# Side-chain swaps in a nanobody against a Marinimicrobia Smr domain-containing protein

The target is an Smr domain-containing protein from a Marinimicrobia bacterium.

Target sequence: MDIIDLHGLKHSDGKLKVLLFIEKNLDNLPIEIITGNSIEMQKIVKDVADSFELKISFPNHKNLGSLIITEKY

Starting nanobody, numbered sequentially rather than by an antibody scheme: QVQLVESGGGLVQAGGSLRLSCAASGRIDGVSAMAWFRRAPGKEREFVAAILFSARYTYYTDSVKGRFTISRDHAKNTVSLQMNSLRPEDTAVYYCAAASFDSRSNGMSFSWGQGTRVTVSA

Structure prediction before any mutation:
Amino acid sequence: MDIIDLHGLKHSDGKLKVLLFIEKNLDNLPIEIITGNSIEMQKIVKDVADSFELKISFPNHKNLGSLIITEKY
Amino acid sequence: QVQLVESGGGLVQAGGSLRLSCAASGRIDGVSAMAWFRRAPGKEREFVAAILFSARYTYYTDSVKGRFTISRDHAKNTVSLQMNSLRPEDTAVYYCAAASFDSRSNGMSFSWGQGTRVTVSA
């Protein structure tokens, strides 16, 4: 599973990284995006995943610093 | 190295339109996306729009959706930003960026243009 780490990045710079990473891996799901504790970065990832019609989830209930991107169906 | 040259900025009244262009040259075969960012006076640089080359996917920040259109011109190395229904809050220096993906590190590198100024008067 491919992983990108966005924690500590400015939110605007992270948006382009999320866009390109998701697009490059549309045929290689699932992927993981490390957001850290940033609610704003989590929203960015969710908004981008939604625009590709993909689903996001947390890896587990104890790991809220990452998001897993999967196909919706 | 990728060189980026922006053009098309200027002064326009609110409600008006401008079309920005960004010409890319140099080592462009590794470029996977191009984007527009902007910096308003006293503010941090913010994302505006991107076009991802392989899927021709476009993405916009919420404040410009429905007003701005990013497109890749028939020249293939030129990306444009059509800006309609301009508002004073769109006043900024607009920067073109090109993103190259390094599969070895899953990292990305950006090249930046020098910027083109857009002023929208009330």

Every structure and outcome here comes from computational prediction, not from an assay.

## The binder's CDR loops

The first candidate carries two swaps, A to D at position 33 in CDR1 and A to V at position 50 in CDR2. Predicted affinity for this variant goes down. Neither it nor the starting design can be placed reliably on the target, so no contact explains the loss. The starting design remains the parent sequence, the best design so far and the one on which the next candidate is built.

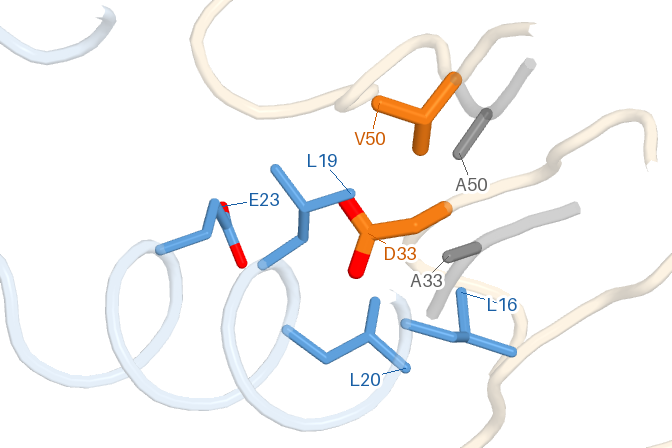
A to D at position 33 and A to V at position 50, with old side chains in gray, new ones in orange, and target residues L16, L19, L20 and E23 in blue. Each close-up shows one of several predicted models, with close polar atoms joined by dashes; the description keeps to bonds found in a majority of the models.

With Y to Q at position 59 in CDR2, the binder is predicted to grip the target about as tightly as the parent sequence. An aromatic ring gives way to a flexible amide, but the binding mode is still uncertain, so the tie says little about what this position prefers. The swap is not kept.

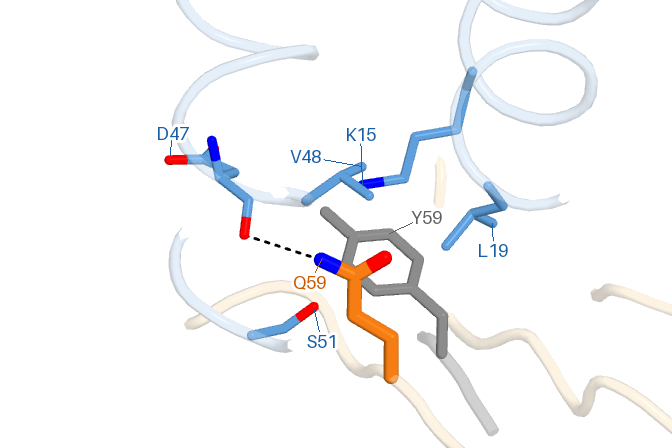
Y to Q at position 59, with target residues K15, L19, D47, V48 and S51.

When S to F at position 32 in CDR1 is paired with F to L at position 101 in CDR3, predicted binding suffers. One loop gains an aromatic ring and the other loses one. With no dependable model of the complex, neither swap can be singled out, and both are dropped.

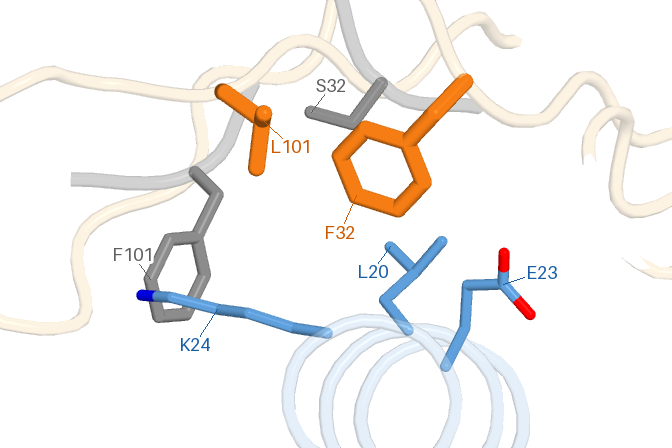
S to F at position 32 and F to L at position 101, with target residues L20, E23 and K24.

Combining A to I at position 55, Y to I at position 57 and M to E at position 108 makes predicted binding weaker. CDR2 receives two branched hydrophobic side chains, while CDR3 trades a hydrophobic one for an acid. The binder's placement stays unresolved, leaving the cause unknown, and the parent sequence stands.

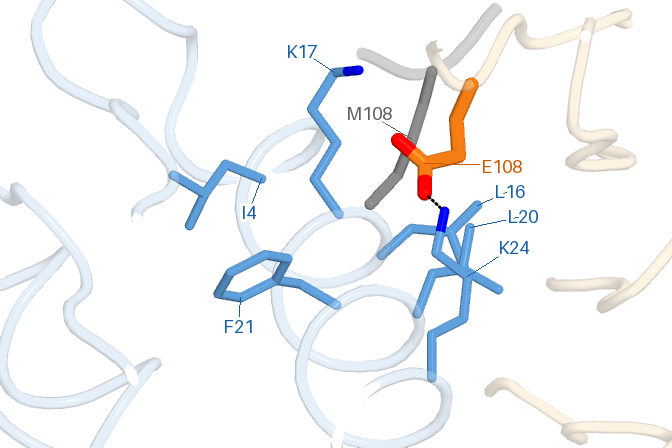
M to E at position 108, with target residues I4, L16, K17, L20, F21 and K24.

The candidate with S to D at position 32 is predicted to bind more tightly than the parent sequence. For the first time, the binder takes up a well-defined position on the target. Its D32 packs against target L20 and forms a salt bridge with target K24, one helical turn further along. Serine cannot supply a negative charge, so pairing with the lysine plausibly helps to settle CDR1 on this helix. This candidate becomes the parent sequence.

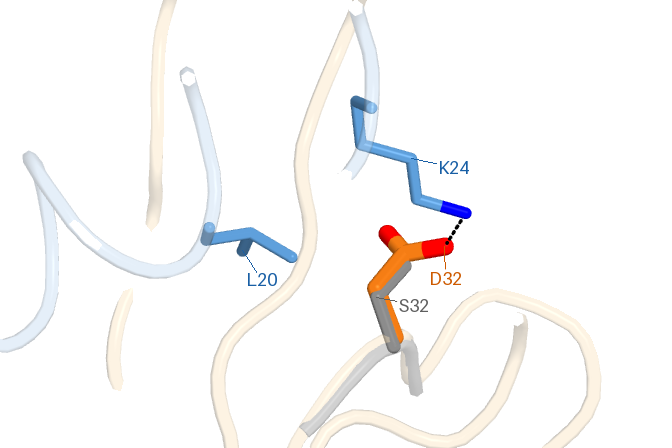
S to D at position 32, with target residues L20 and K24.

## CDR2 and the surface around target E23

Computationally, the binder carrying S to G at position 54 binds comparably to the parent sequence. The serine makes a hydrogen bond to target E23, whereas the glycine only grazes that residue. The bond therefore seems to contribute little, as is common where water can take the place of a polar partner. The parent sequence keeps its serine.

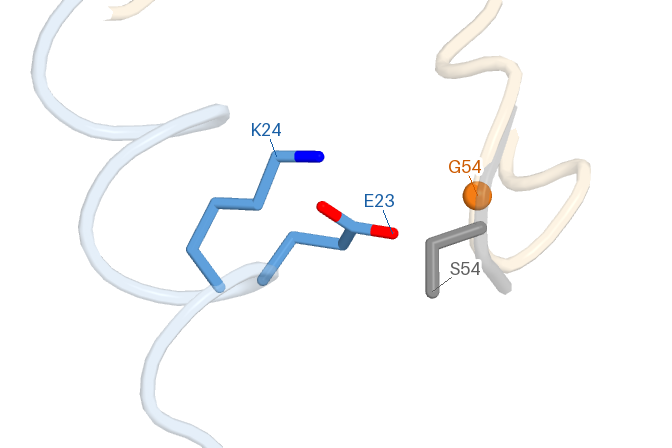
S to G at position 54, with target residues E23 and K24.

For the variant with L to R at position 52 and M to I at position 108, predicted affinity goes down. In the parent sequence, binder L52 rests against target L19 and E23, and binder M108 against target K17, L20 and F21. After the swaps, the complex is no longer modelled with confidence. A charge beside target L19 may be costly, or isoleucine may fit less well than flexible methionine, but this candidate cannot separate the two. Neither is retained.

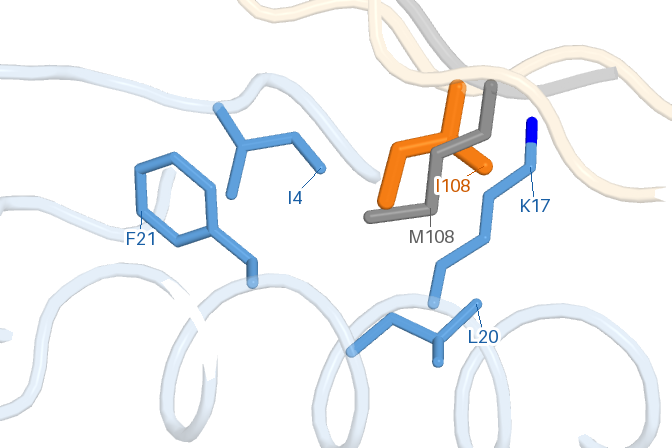
M to I at position 108, with target residues I4, K17, L20 and F21.

The form with L to P at position 52 alone is expected to grip the target less tightly. Leucine's packing against target L19 and E23 again gives way to an uncertain placement. Proline has less reach, restricts the backbone and lacks an amide hydrogen, so it could disturb both the contact and the shape of CDR2. Both replacements tried here are consistent with a need for leucine's hydrophobic bulk, and binder L52 stays.

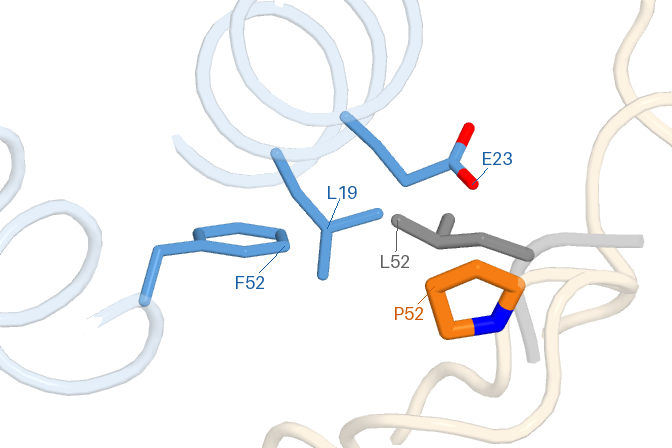
L to P at position 52, with target residues L19, E23 and F52.

With A to R at position 55, predicted binding improves. The alanine packs against target E23 and hydrogen-bonds to it through the backbone. Arginine preserves both interactions and reaches the loop beyond the helix, lying against target L26 and forming a salt bridge with target D27. Its length and charge probably account for the gain, although other contacts also shift: binder N106 meets target I4, binder M108 meets target L16, and binder S54 loses its hydrogen bond to target E23. The swap is carried forward.

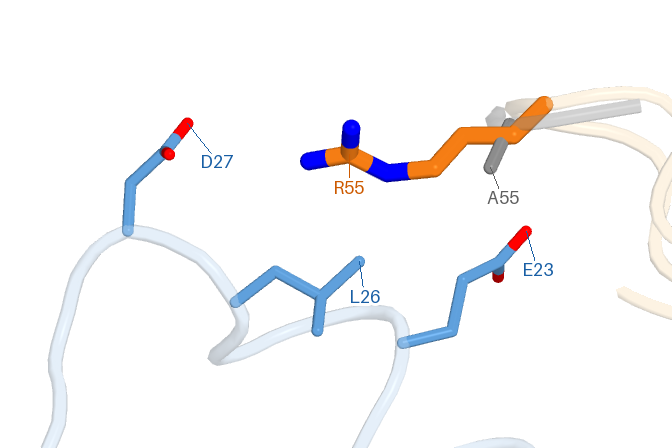
A to R at position 55, with target residues E23, L26 and D27.

## CDR3 and the target's N-terminal strand

Introducing R to Y at position 55 together with N to R at position 106 makes modelled binding weaker. Tyrosine keeps the contacts with target E23 but gives up those with L26 and D27. In CDR3, arginine gains a salt bridge with target D2 at the expense of asparagine's hydrogen bond to the target I3 backbone and its packing against I4 and F21.

Contacts are also gained and lost elsewhere, with binder A33 and L52 both leaving target L20. The new salt bridge apparently does not repay the combined losses, and the parent sequence is unchanged.

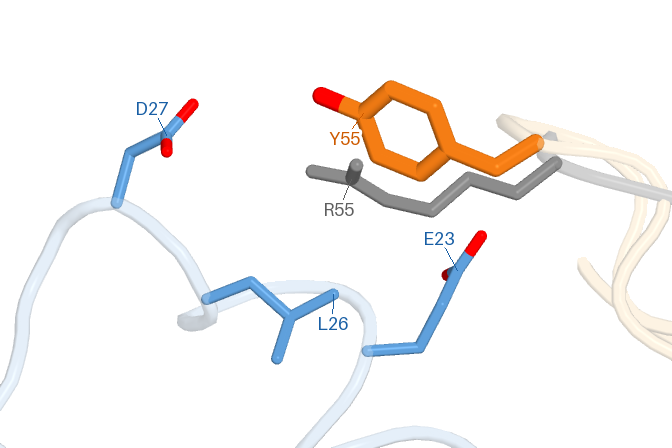
R to Y at position 55, with target residues E23, L26 and D27.

The candidate with A to F at position 33, A to F at position 99 and N to L at position 106 is predicted to bind far less tightly than the parent sequence. Binder A33 and A99 originally sit against target L20 and L16, respectively, and binder N106 bonds to the target I3 backbone. The variant has no reliable placement. Crowding by a new ring or loss of the polar group at position 106 could be responsible, but the effects cannot be disentangled. All three swaps are discarded.

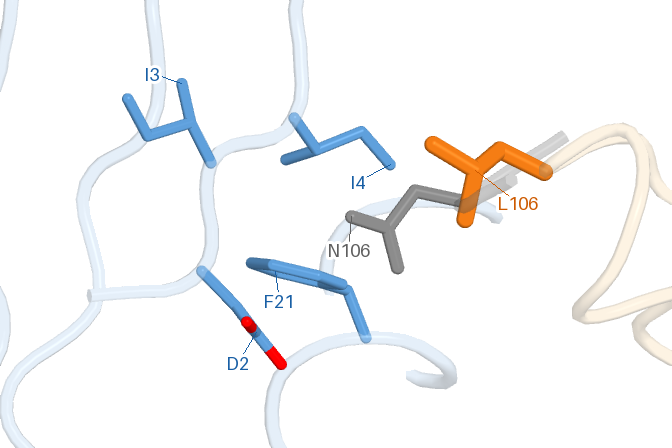
N to L at position 106, with target residues D2, I3, I4 and F21.

Computationally, the binder carrying only N to H at position 106 compares favorably with the parent sequence. Histidine retains the hydrogen bond to the target I3 backbone and the packing against I4, though not the contact with F21. It adds a hydrogen bond to target D2 and, through its own backbone, another to target K17. A compact polar side chain seems to suit this strand, which arginine did not engage in the same way. H106 enters the parent sequence.

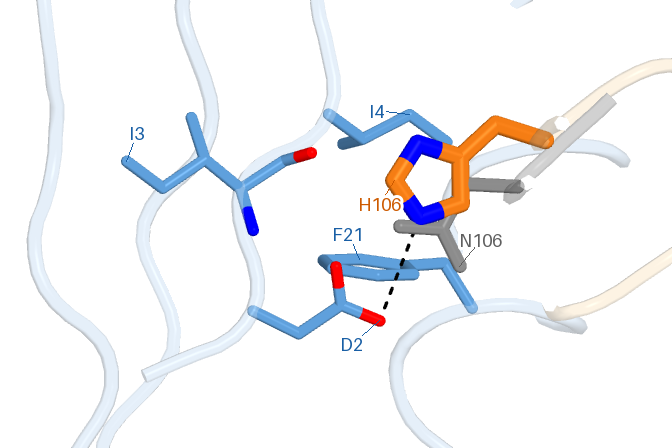
N to H at position 106, with target residues D2, I3, I4 and F21.

## The patch around target S51 and F52

Predicted affinity for the variant with Y to L at position 57 goes down. This CDR2 tyrosine spans target L19, S51 and F52, and hydrogen-bonds to both the side chain and the backbone of S51. Leucine keeps only the contact with F52. A likely reading is that a shorter, branched side chain covers this patch less well than a flat ring. The swap is set aside.

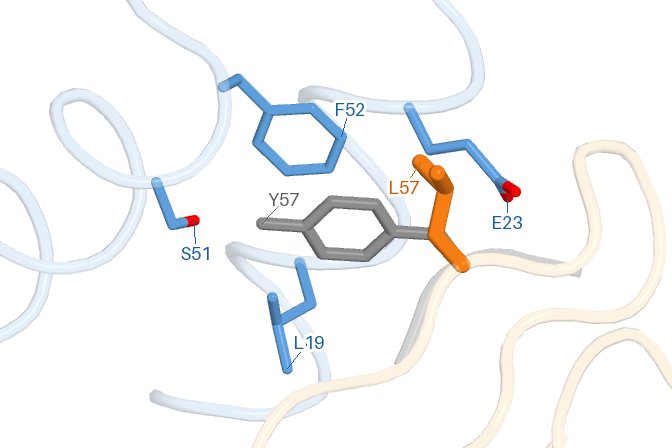
Y to L at position 57, with target residues L19, E23, S51 and F52.

The form with Y to F at position 57 and F to L at position 110 is predicted to grip the target more tightly. Binder F57 packs against target S51 and F52, without tyrosine's hydrogen bonds or its contact with target L19. In CDR3, L110 only brushes target D13 and L16, against which the old ring packed. These thinner contacts do not explain the gain, and neither swap can take sole credit. They do suggest that the hydroxyl at position 57 is dispensable. Both swaps are kept.

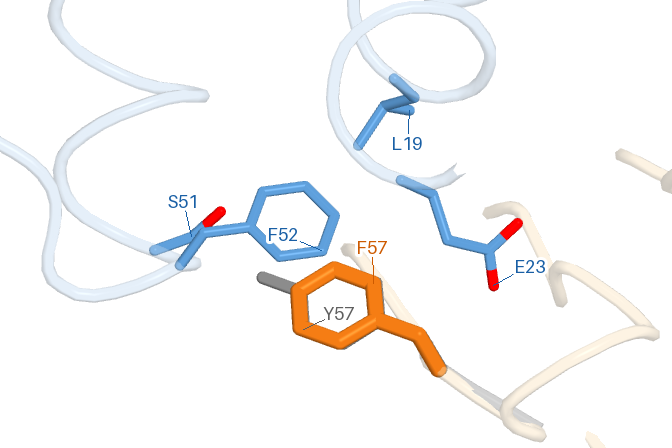
Y to F at position 57, with target residues L19, E23, S51 and F52.

## CDR3 and the helix around target L16

With M to L at position 108, predicted binding is essentially unaffected. Methionine touches target L16 and K17, while leucine touches only K17, and binder F101 loses its own contact with that lysine. The position appears to tolerate either hydrophobic side chain, and the parent sequence retains methionine.

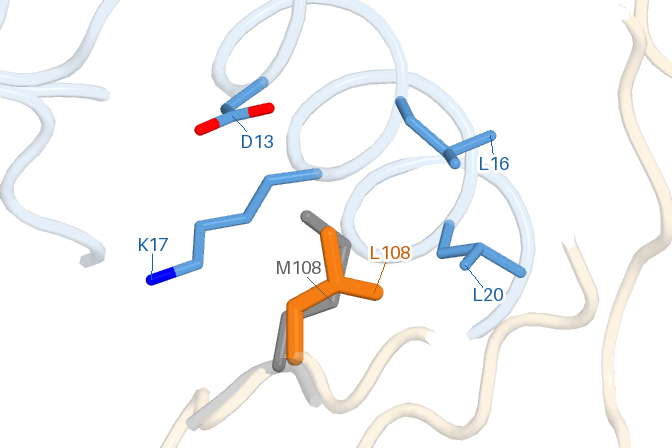
M to L at position 108, with target residues D13, L16, K17 and L20.

Combining S to G at position 54, A to W at position 99 and M to L at position 108 makes predicted binding stronger. Where binder A99 touched only target L16, tryptophan covers L16, L19 and L20 and hydrogen-bonds to the L16 backbone. Binder L108 adds target D13 to methionine's contacts, and binder G54 makes a backbone hydrogen bond to target E23, which the serine by now scarcely reached. Elsewhere, binder D32 and L110 gain packing against target L20 and L16, respectively, while some packing against target S12, L19 and K24 is lost.

The swaps at positions 54 and 108 were each neutral alone, the former in an earlier parent sequence. Tryptophan is thus the likeliest contributor, its broad ring suiting the clustered leucines, but it is never tested alone and the swaps may cooperate. Its fit also suggests that bulk at position 99 does not by itself explain the earlier loss involving phenylalanine. All three swaps are kept.

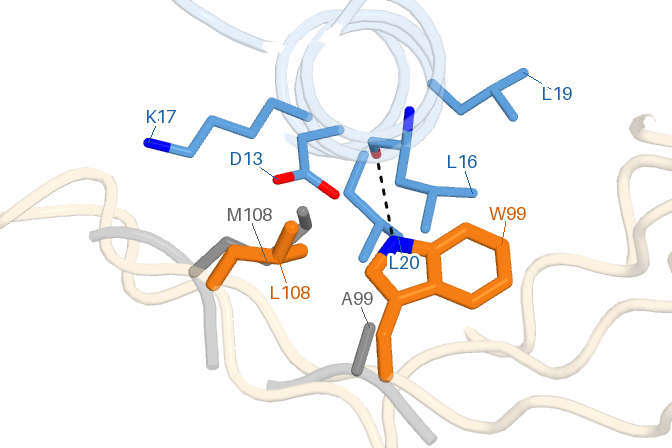
M to L at position 108 and A to W at position 99, with target residues D13, L16, K17, L19 and L20.

## The interface as a whole

This last candidate is the best overall, with a confidently modelled interface and far better predicted binding than the starting design.

Final sequence: QVQLVESGGGLVQAGGSLRLSCAASGRIDGVDAMAWFRRAPGKEREFVAAILFGRRFTYYTDSVKGRFTISRDHAKNTVSLQMNSLRPEDTAVYYCAAWSFDSRSHGLSLSWGQGTRVTVSA

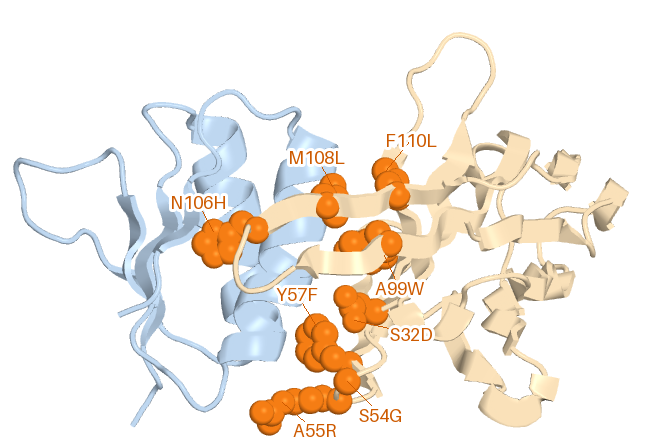
The whole final complex, with the target in pale blue, the binder in pale orange and the side chains that differ from the start as orange spheres.

The predictions favor a binder that covers the target's helical leucines, L16, L19 and L20, with hydrophobic side chains. Binder W99 touches all three, supported by A33, L52, F101, L108, L110 and framework F37. Binder F57 and Y59 extend the aromatic cover toward target V48, S51 and F52. Around this core, the predictions favor complementary charges: an acid at binder position 32 for target K24, and a long basic side chain at position 55 for target D27. At position 106, beside the target's N-terminal strand, they favor histidine, while position 54 accepts serine or glycine and position 108 methionine or leucine.

The clearest things to avoid are proline at binder position 52 and leucine in place of the ring at position 57. Arginine at 52, aspartate or phenylalanine at 33, tyrosine or isoleucine at 55, arginine or leucine at 106, and glutamate or isoleucine at 108 also accompany weaker predicted binding, but only alongside other swaps, so the case against each is less certain.